The starting design was a nanobody directed at a HIT domain-containing protein. All structures and binding effects described here were inferred by computation, not observed in experiments.

Target sequence: MDRRLLDVSYPVVELETAVVRLWRDFTHPGRALLIPLAEVREIHDLEAEDYFLLMAELRRLSRVLARLYQADKMNLACFGNQVPWLHWHVIPRRRDDAQWPLSVWEELPDPSPVDDEVLAEHAERLHWALLDDDGEMS

Starting nanobody: EVQLVESGGGLVQPGGSLRLSCVGSGRSLSDFLLGWYRQAPGQEPEFLARILRRGRIYYADSVKGRFTISRDLAKSTVYLQMDYLKPEDTAVYYCNAFNVIEDYEAWGQGTQVTVSS

Modelled complex:
């Protein structure tokens, strides 16, 4: 798995088709990466079954983050120009955040990193919330 | 934490088969995503196959239908069966073990596969 994704994030949980990691900079608290375990370049490189399972997990992550971080809007982005392996940014947005209504890639603010103790607390909350959401559907 | 040792590489003719083995020690392989990569000289490493902890398997398009990953957790071994080998399969093949939550990754030293007529 590409170090450029791992170095900027903190581990949360391994899902069926992907791993969830928290972005270490808290300019937008709850910003997460969803990284498919299939290690493909493009969404169309996924087999159909893997695609549907991955999208279900993306939807669940978005719903859980929106609830946990009281999002006014969720931003989902999948680029790959620097790190070419398929991954999503899943970003809770609030109307009072530093960059509203711009994307997080525009007019970058000063960094707001947090220490590992804060990351671990948020990661534990997100991990349990993802398990509870999955258990409610089975 | 875990040490990985590949074996089974060698010289083979086009259309031939090889089976690679990767033996793990120090820790149970059941804790890891297990995979195979290869690297030819002057190229970036290429992902080939992965077994998830719960047994789901992924293949790269370049090897799908020709290569088969498997594991025997009781023997602490991961296998790569390679069939219908082509000259472009010539590379060093690496076994990989990754624990997502611990951010821990281990690599074998590699085994050379050469496909030549």
């Amino acid at each position: 798995m590409d170090r450029r994704l791992l170095d900027v994030s903190y581990p949360v949980v391994e899902l069926e088709t992907a791993v969830v990691r928290l972005w270490r900079d808290f300019t937008h608290p709850g910003r997460a990466l969803l990284i498919p375990l299939a290690e493909v370049r493009e969404i169309h490189d996924l087999e159909a079954e893997d695609y549907f399972l991955l999208m279900a997990e993306l939807r669940r992550l978005s719903r859980v983050l929106a609830r946990l971080y009281q999002a006014d809007k969720m931003n989902l982005a999948c680029f790959g120009n620097q790190v070419p392996w398929l991954h999503w940014h899943v970003i809770p947005r609030r109307r009072d955040d530093a960059q509203w209504p711009l994307s997080v890639w525009e007019e970058l603010p000063d960094p707001s990193p947090v220490d590992d103790e804060v990351l671990a607390e948020h990661a534990e909350r997100l991990h349990w919330a993802l398990l509870d959401d999955d258990g409610e559907m089975s | 934490e875990v040490q990985l040792v590949e074996s089974g590489g060698g010289l083979v003719q086009p259309g031939g088969s090889l089976r690679l083995s990767c033996v793990g020690s120090g820790r149970s392989l059941s804790d890891f995503l297990l995979g195979w990569y290869r690297q030819a000289p002057g190229q970036e490493p290429e992902f080939l196959a992965r077994i998830l902890r719960r047994g789901r398997i992924y293949y790269a398009d370049s090897v799908k239908g020709r290569f088969t990953i498997s594991r025997d957790l009781a023997k602490s071994t991961v296998y790569l069966q390679m069939d219908y080998l082509k000259p472009e399969d010539t590379a060093v093949y690496y076994c990989n073990a990754f624990n997502v939550i611990e951010d821990y990754e281990a690599w074998g030293q590699g085994t050379q596969v050469t496909v030549s007529s």

Residues are numbered sequentially along each chain, without an antibody numbering scheme.

The nanobody's CDR2 faced an acidic surface, where Arg50, Arg53, Arg54 and Arg56 formed salt bridges with target Glu39, Glu14, Glu16 and Asp50, respectively. Arg50 also hydrogen-bonded to the backbone of target Leu37, a residue covered by binder Leu52 and Tyr58. In CDR3, Phe98 lay against target Met1 and Leu6, Val100 against Val19, and Ile101 against Val13, while Asp103 paired with target Arg21. From the framework, Tyr37 and Phe47 met target Glu39, Lys64 paired with Glu47, and Asp61 sat near the like-charged Asp45.

Each variant was compared with the parent sequence, meaning the best design up to that point.

## Variant 1: R53N

R53N in CDR2 was predicted to be neutral. Arg53 had formed a salt bridge with target Glu14, which the shorter, uncharged Asn hardly reached. Binder Arg56 picked up a salt bridge with target Glu16, possibly offsetting the loss. The parent sequence was kept.

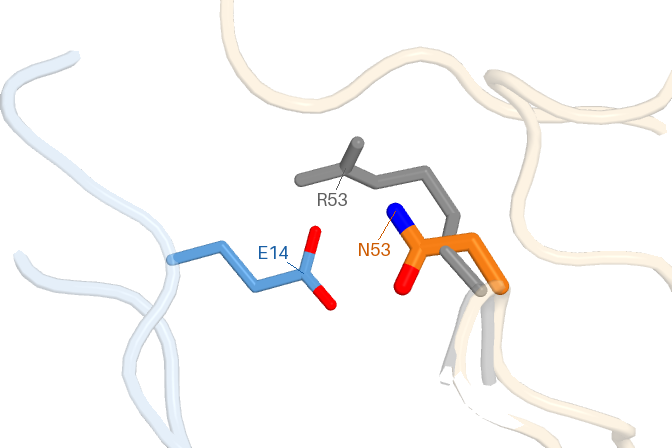
R53N beside target Glu14, with the old side chain in gray, the new one in orange and target residues in blue. Throughout, dashed lines are the polar contacts of just the one model drawn; the description keeps to bonds found in a majority of the models.

## Variant 2: L33N

The calculation had no clear preference for L33N in CDR1. Leu33 had only grazed target Glu14 and Leu37, whereas the Asn amide hydrogen-bonded to Glu14. Binder Arg56 again reached target Glu16, Asp61 moved clear of Asp45, and Phe98 lost Leu6. These shifts brought no net benefit, and the substitution was not adopted.

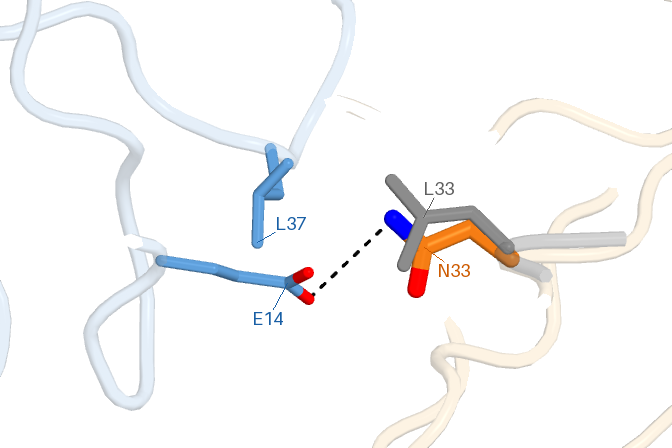
L33N with target Glu14 and Leu37.

## Variant 3: L33N+I101M

L33N+I101M produced a large predicted gain. Asn33 made the same hydrogen bond to target Glu14, and the Arg56 bridge to target Glu16 reappeared. In CDR3, Ile101 had touched only target Val13, but Met101 lay along Pro11, Val12 and Val13. Since L33N alone had been neutral, the gain pointed to Met101, at least in the presence of Asn33. Its long, flexible side chain probably followed this nonpolar strand better than branched Ile. This variant became the parent sequence.

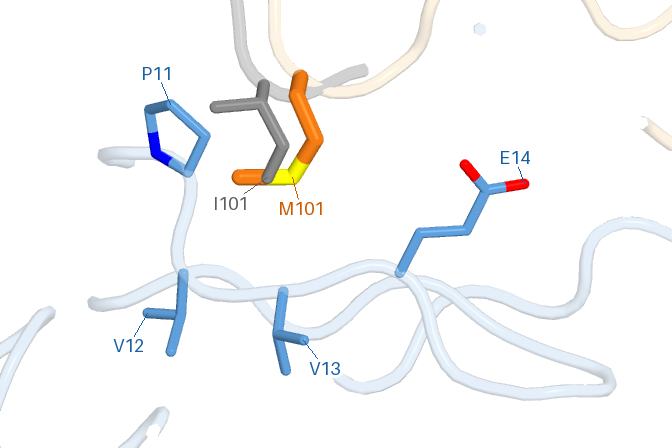
I101M with target Pro11, Val12, Val13 and Glu14.

## Variant 4: N33S+N99V

N33S+N99V was strongly disfavored by the calculation. The nanobody could no longer be placed reliably on the target, so no new contacts could be read. Ser33 may have been too short to reach target Glu14 as Asn33 had. Asn99 had made no consistent target contact but might have helped shape CDR3. The two effects could not be separated, and both substitutions were dropped.

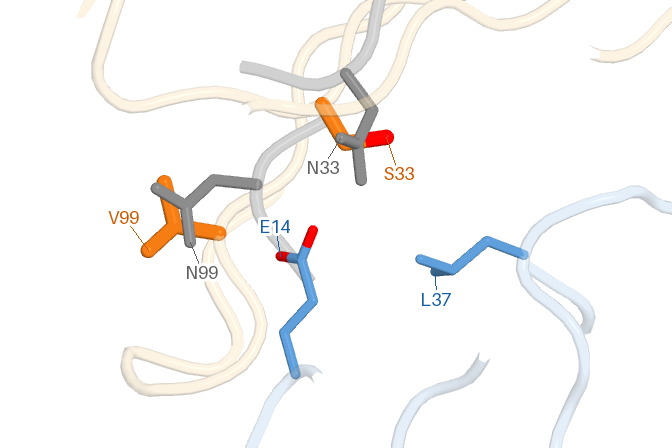
N33S+N99V with target Glu14 and Leu37.

## Variant 5: Y58K

Y58K in CDR2 was predicted to diminish binding sharply. Tyr58 had rested against target Leu37, Ala38 and Asp50, and with Lys the model found no dependable binding arrangement. A positive charge might seem suited to Asp50, but a flexible chain apparently could not replace the broad ring. Tyr58 stayed.

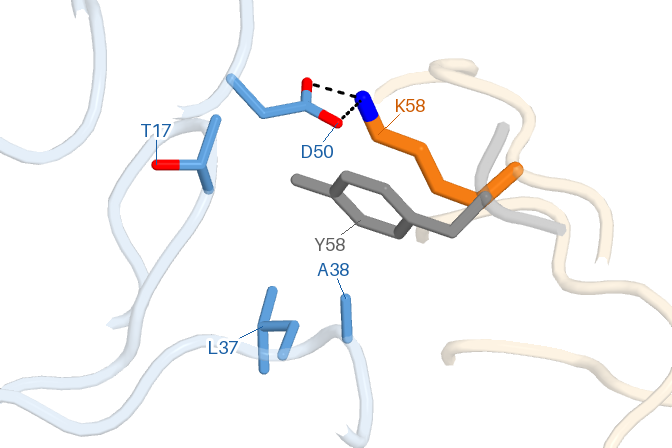
Y58K with target Thr17, Leu37, Ala38 and Asp50.

## Variant 6: Y58F

The predicted effect of Y58F was negative. Phe retained the contacts with target Leu37, Ala38 and Asp50, so these did not explain the loss. The Tyr hydroxyl may have suited the polar surroundings of Asp50, although no hydrogen bond was identified. The parent sequence was unchanged.

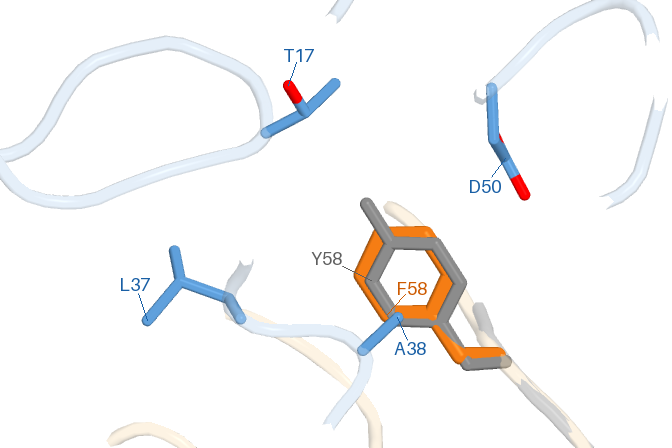
Y58F with target Thr17, Leu37, Ala38 and Asp50.

## Variant 7: L52T

L52T in CDR2 was predicted to be beneficial. Thr sat against target Leu37 just as Leu had, and nearby binder Arg54 now lay closely against target Glu16. The smaller, more polar residue may have let the loop settle onto the acidic surface while preserving nonpolar contact. Thr52 joined Asn33 and Met101 in the parent sequence.

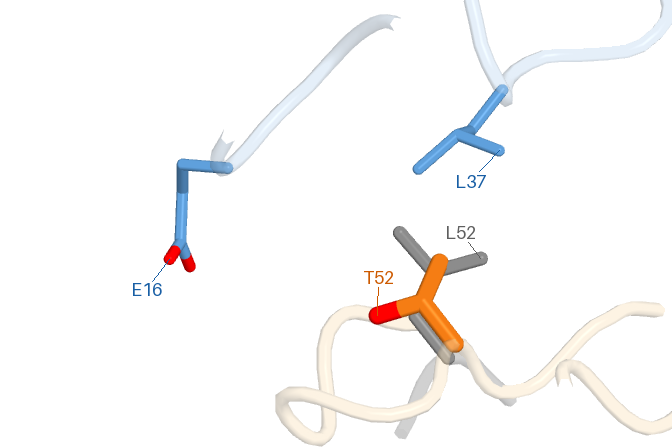
L52T with target Glu16 and Leu37.

## Variant 8: R56K

R56K in CDR2 gave a predicted loss despite conserving the charge. Arg56 had lain against target Glu16 and formed salt bridges with both Glu16 and Asp50, whereas Lys kept only Asp50. Binder Arg54 also lost a hydrogen bond to the target Glu14 backbone, and Met101 slipped off Pro11 and Val13. New contacts from binder Val100 to target Glu14 and from binder Glu105 to the Met1 backbone did not compensate. The broad guanidinium of Arg seemed better able to span both acids, and it was retained.

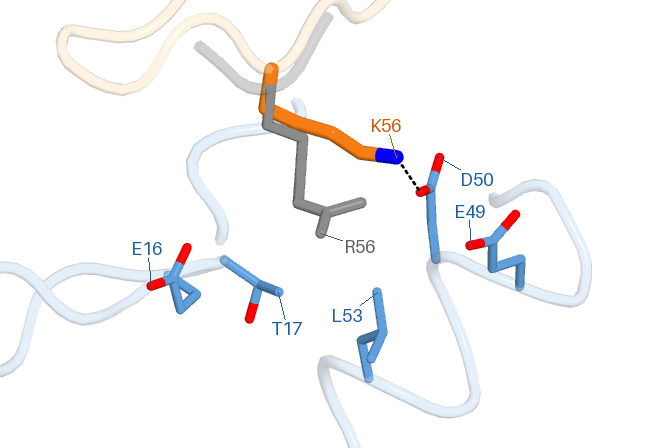
R56K with target Glu16, Thr17, Glu49, Asp50 and Leu53.

## Variant 9: R56H

R56H was predicted to be deleterious. His, shorter and mostly uncharged at neutral pH, made neither salt bridge and only brushed target Glu16 and Leu53. Together with the Lys result, this suggested that the position needed reach and a wide charged group. The variant was set aside.

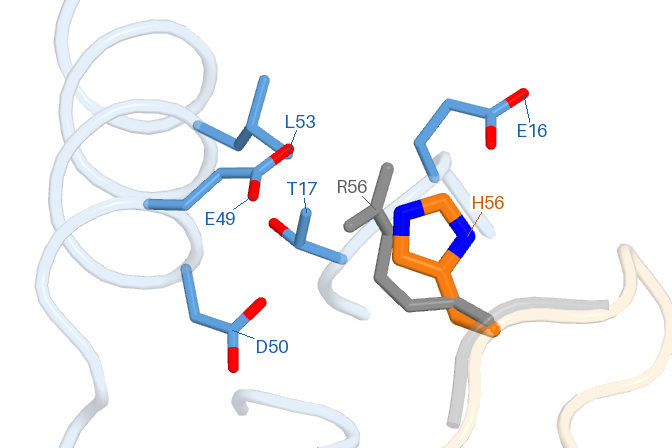
R56H with target Glu16, Thr17, Glu49, Asp50 and Leu53.

## Variant 10: M101L

The calculation disfavored M101L in CDR3. Leu only skimmed target Pro11, Val12 and Val13, where Met had fitted closely, and a new contact between binder Phe98 and target Leu37 did not make up the difference. With both Ile and Leu trailing Met, an unbranched shape appeared to matter beyond hydrophobicity alone. Met101 was kept.

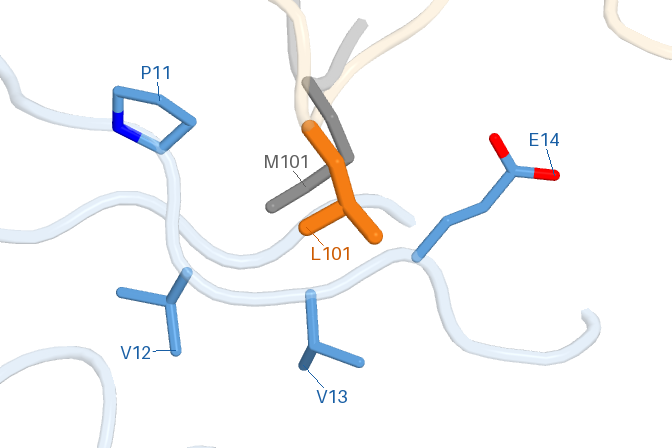
M101L with target Pro11, Val12, Val13 and Glu14.

## Variant 11: R50Y+R56I

R50Y+R56I in CDR2 brought a large predicted loss. Tyr50 leaned on target Leu37 but lacked the hydrogen bond to its backbone and the salt bridge to Glu39. Ile56 touched target Glu16 without any charge pairing. Binder Tyr37 also let go of target Glu39, and Arg54 lost its hydrogen bond to the Glu14 backbone, although Phe98 regained Leu6. Removing two positive charges from an acidic interface was the likely cost, but neither share could be isolated. Both arginines stayed.

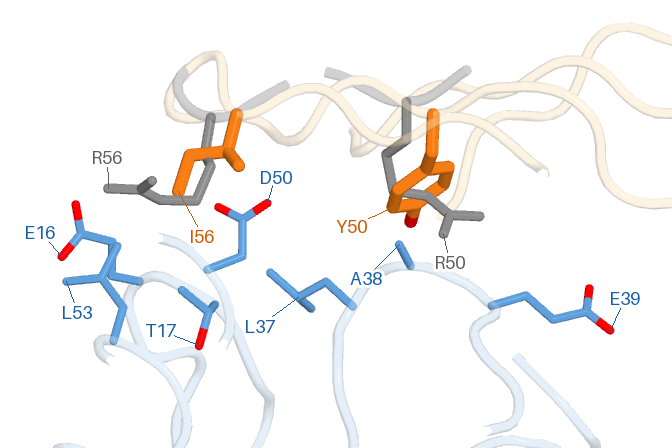
R50Y+R56I with target Glu16, Thr17, Leu37, Ala38, Glu39, Asp50 and Leu53.

## Variant 12: F98L

F98L in CDR3 was predicted to boost binding. Leu maintained the contact that Phe had made with target Met1, while binder Val100 and Met101 both gained contact with target Glu14. The smaller side chain may have allowed CDR3 to sit closer to that strand. Leu98 was carried into the parent sequence.

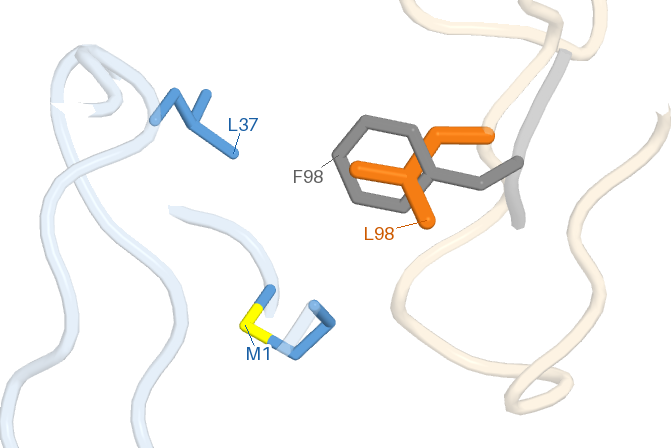
F98L with target Met1 and Leu37.

## Variant 13: N33F

For N33F in CDR1, the predicted effect was strongly negative. The ring pressed against target Glu14 and Leu37, replacing the hydrogen bond to Glu14. Binder Arg50 gained packing against target Glu39, but Tyr37 lost it, as did Arg54 against Glu16 and Val100 against Glu14. Because Leu had been about as good as Asn earlier, crowding by the ring was a likelier cause than the missing hydrogen bond alone. Asn33 remained.

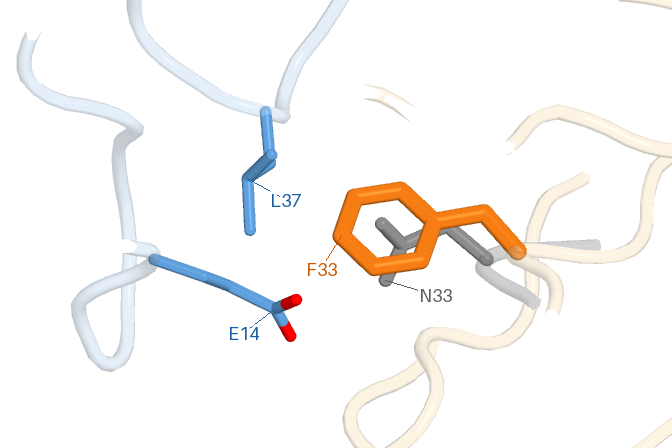
N33F with target Glu14 and Leu37.

## Variant 14: R53I

R53I in CDR2 was predicted to be highly deleterious. Ile gave up the salt bridge and scarcely met target Glu14, which also lost its contacts with binder Val100 and Met101. Asn had forfeited the same bridge without a predicted penalty, though in an earlier parent sequence. A branched, nonpolar residue may have suited this loop poorly, or the bridge may have become more important since then. Arg53 was retained.

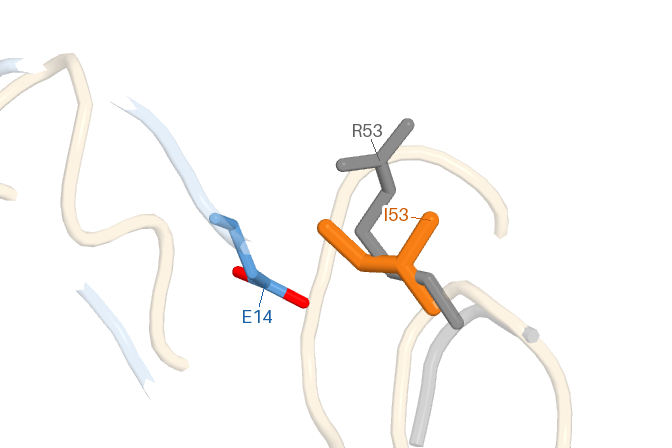
R53I with target Glu14.

## Variant 15: D31E+V100T

D31E+V100T left predicted binding essentially unchanged. Neither Asp nor Glu at CDR1 position 31 engaged the target consistently. In CDR3, Thr100, similar in shape to Val, kept target Met1 and Val19 and exchanged packing against Glu14 for a hydrogen bond, while Met101 lost Glu14. These changes may have balanced out, and neither substitution was adopted.

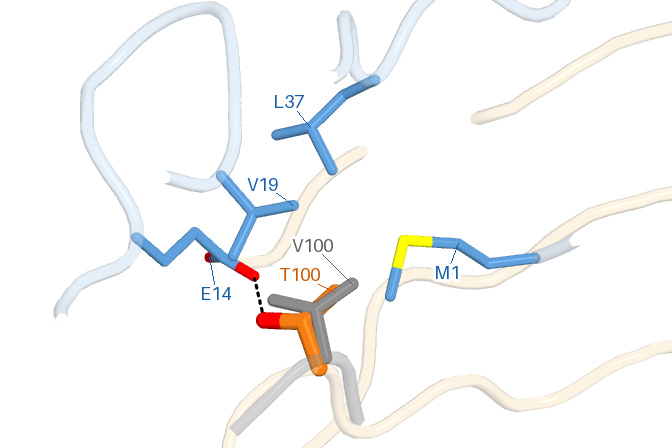
V100T with target Met1, Glu14, Val19 and Leu37.

## Variant 16: R50M+Y58E

R50M+Y58E in CDR2 was disfavored by the calculation. Met50 touched target Leu37 and Ala38 but gave up the hydrogen bond to the Leu37 backbone. Glu58 lost the ring's contacts and put a negative charge near target Asp50. Binder Phe47 gained target Ala38 and Val100 traded Met1 for Leu37, while Arg56 lost its bridge to Glu16. Either substitution could have contributed, and both were dropped.

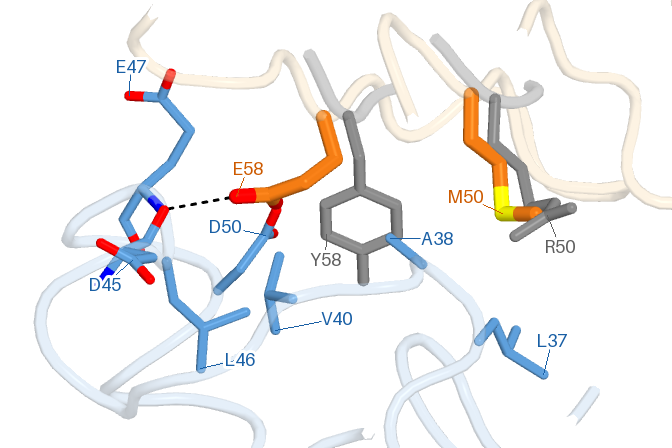
R50M+Y58E with target Leu37, Ala38, Val40, Asp45, Leu46, Glu47 and Asp50.

## The resulting design

The best design was variant 12, carrying L33N+L52T+F98L+I101M. The calculation favored it greatly over the starting nanobody and modelled its interface with confidence.

Final sequence: EVQLVESGGGLVQPGGSLRLSCVGSGRSLSDFNLGWYRQAPGQEPEFLARITRRGRIYYADSVKGRFTISRDLAKSTVYLQMDYLKPEDTAVYYCNALNVMEDYEAWGQGTQVTVSS

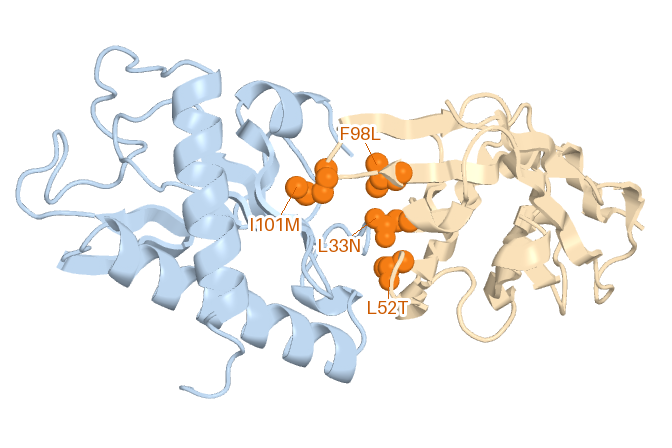
The whole final complex, with the target in pale blue, the binder in pale orange and side chains that differ from the start as orange spheres.

## What this target wants from a binder

Against the target's acidic surface, the predictions favored a positively charged CDR2, with Arg56 spanning target Glu16 and Asp50, Arg54 on Glu16, and Arg53 on Glu14, although Asn53 was tolerated early on. Around target Leu37 they favored Tyr58, complete with its hydroxyl, and a compact Thr52. Arg50 bonded to the backbone there, but was only ever replaced alongside another residue.

In CDR3, the predictions favored unbranched Met101 along target Pro11 to Glu14 and Leu98 against Met1, with Val or Thr at position 100 over Val19. Binder Tyr37 and Phe47 at target Glu39, Lys64 at Glu47 and Asp103 at Arg21 also supported the modelled interface, but were never varied.

The predictions argued against a bulky ring at binder position 33, where Asn could hydrogen-bond to target Glu14. They also disfavored Ile at 53, Lys or His at 56, Phe or Lys at 58, branched Ile or Leu at 101, and trading the CDR2 arginines for hydrophobic residues.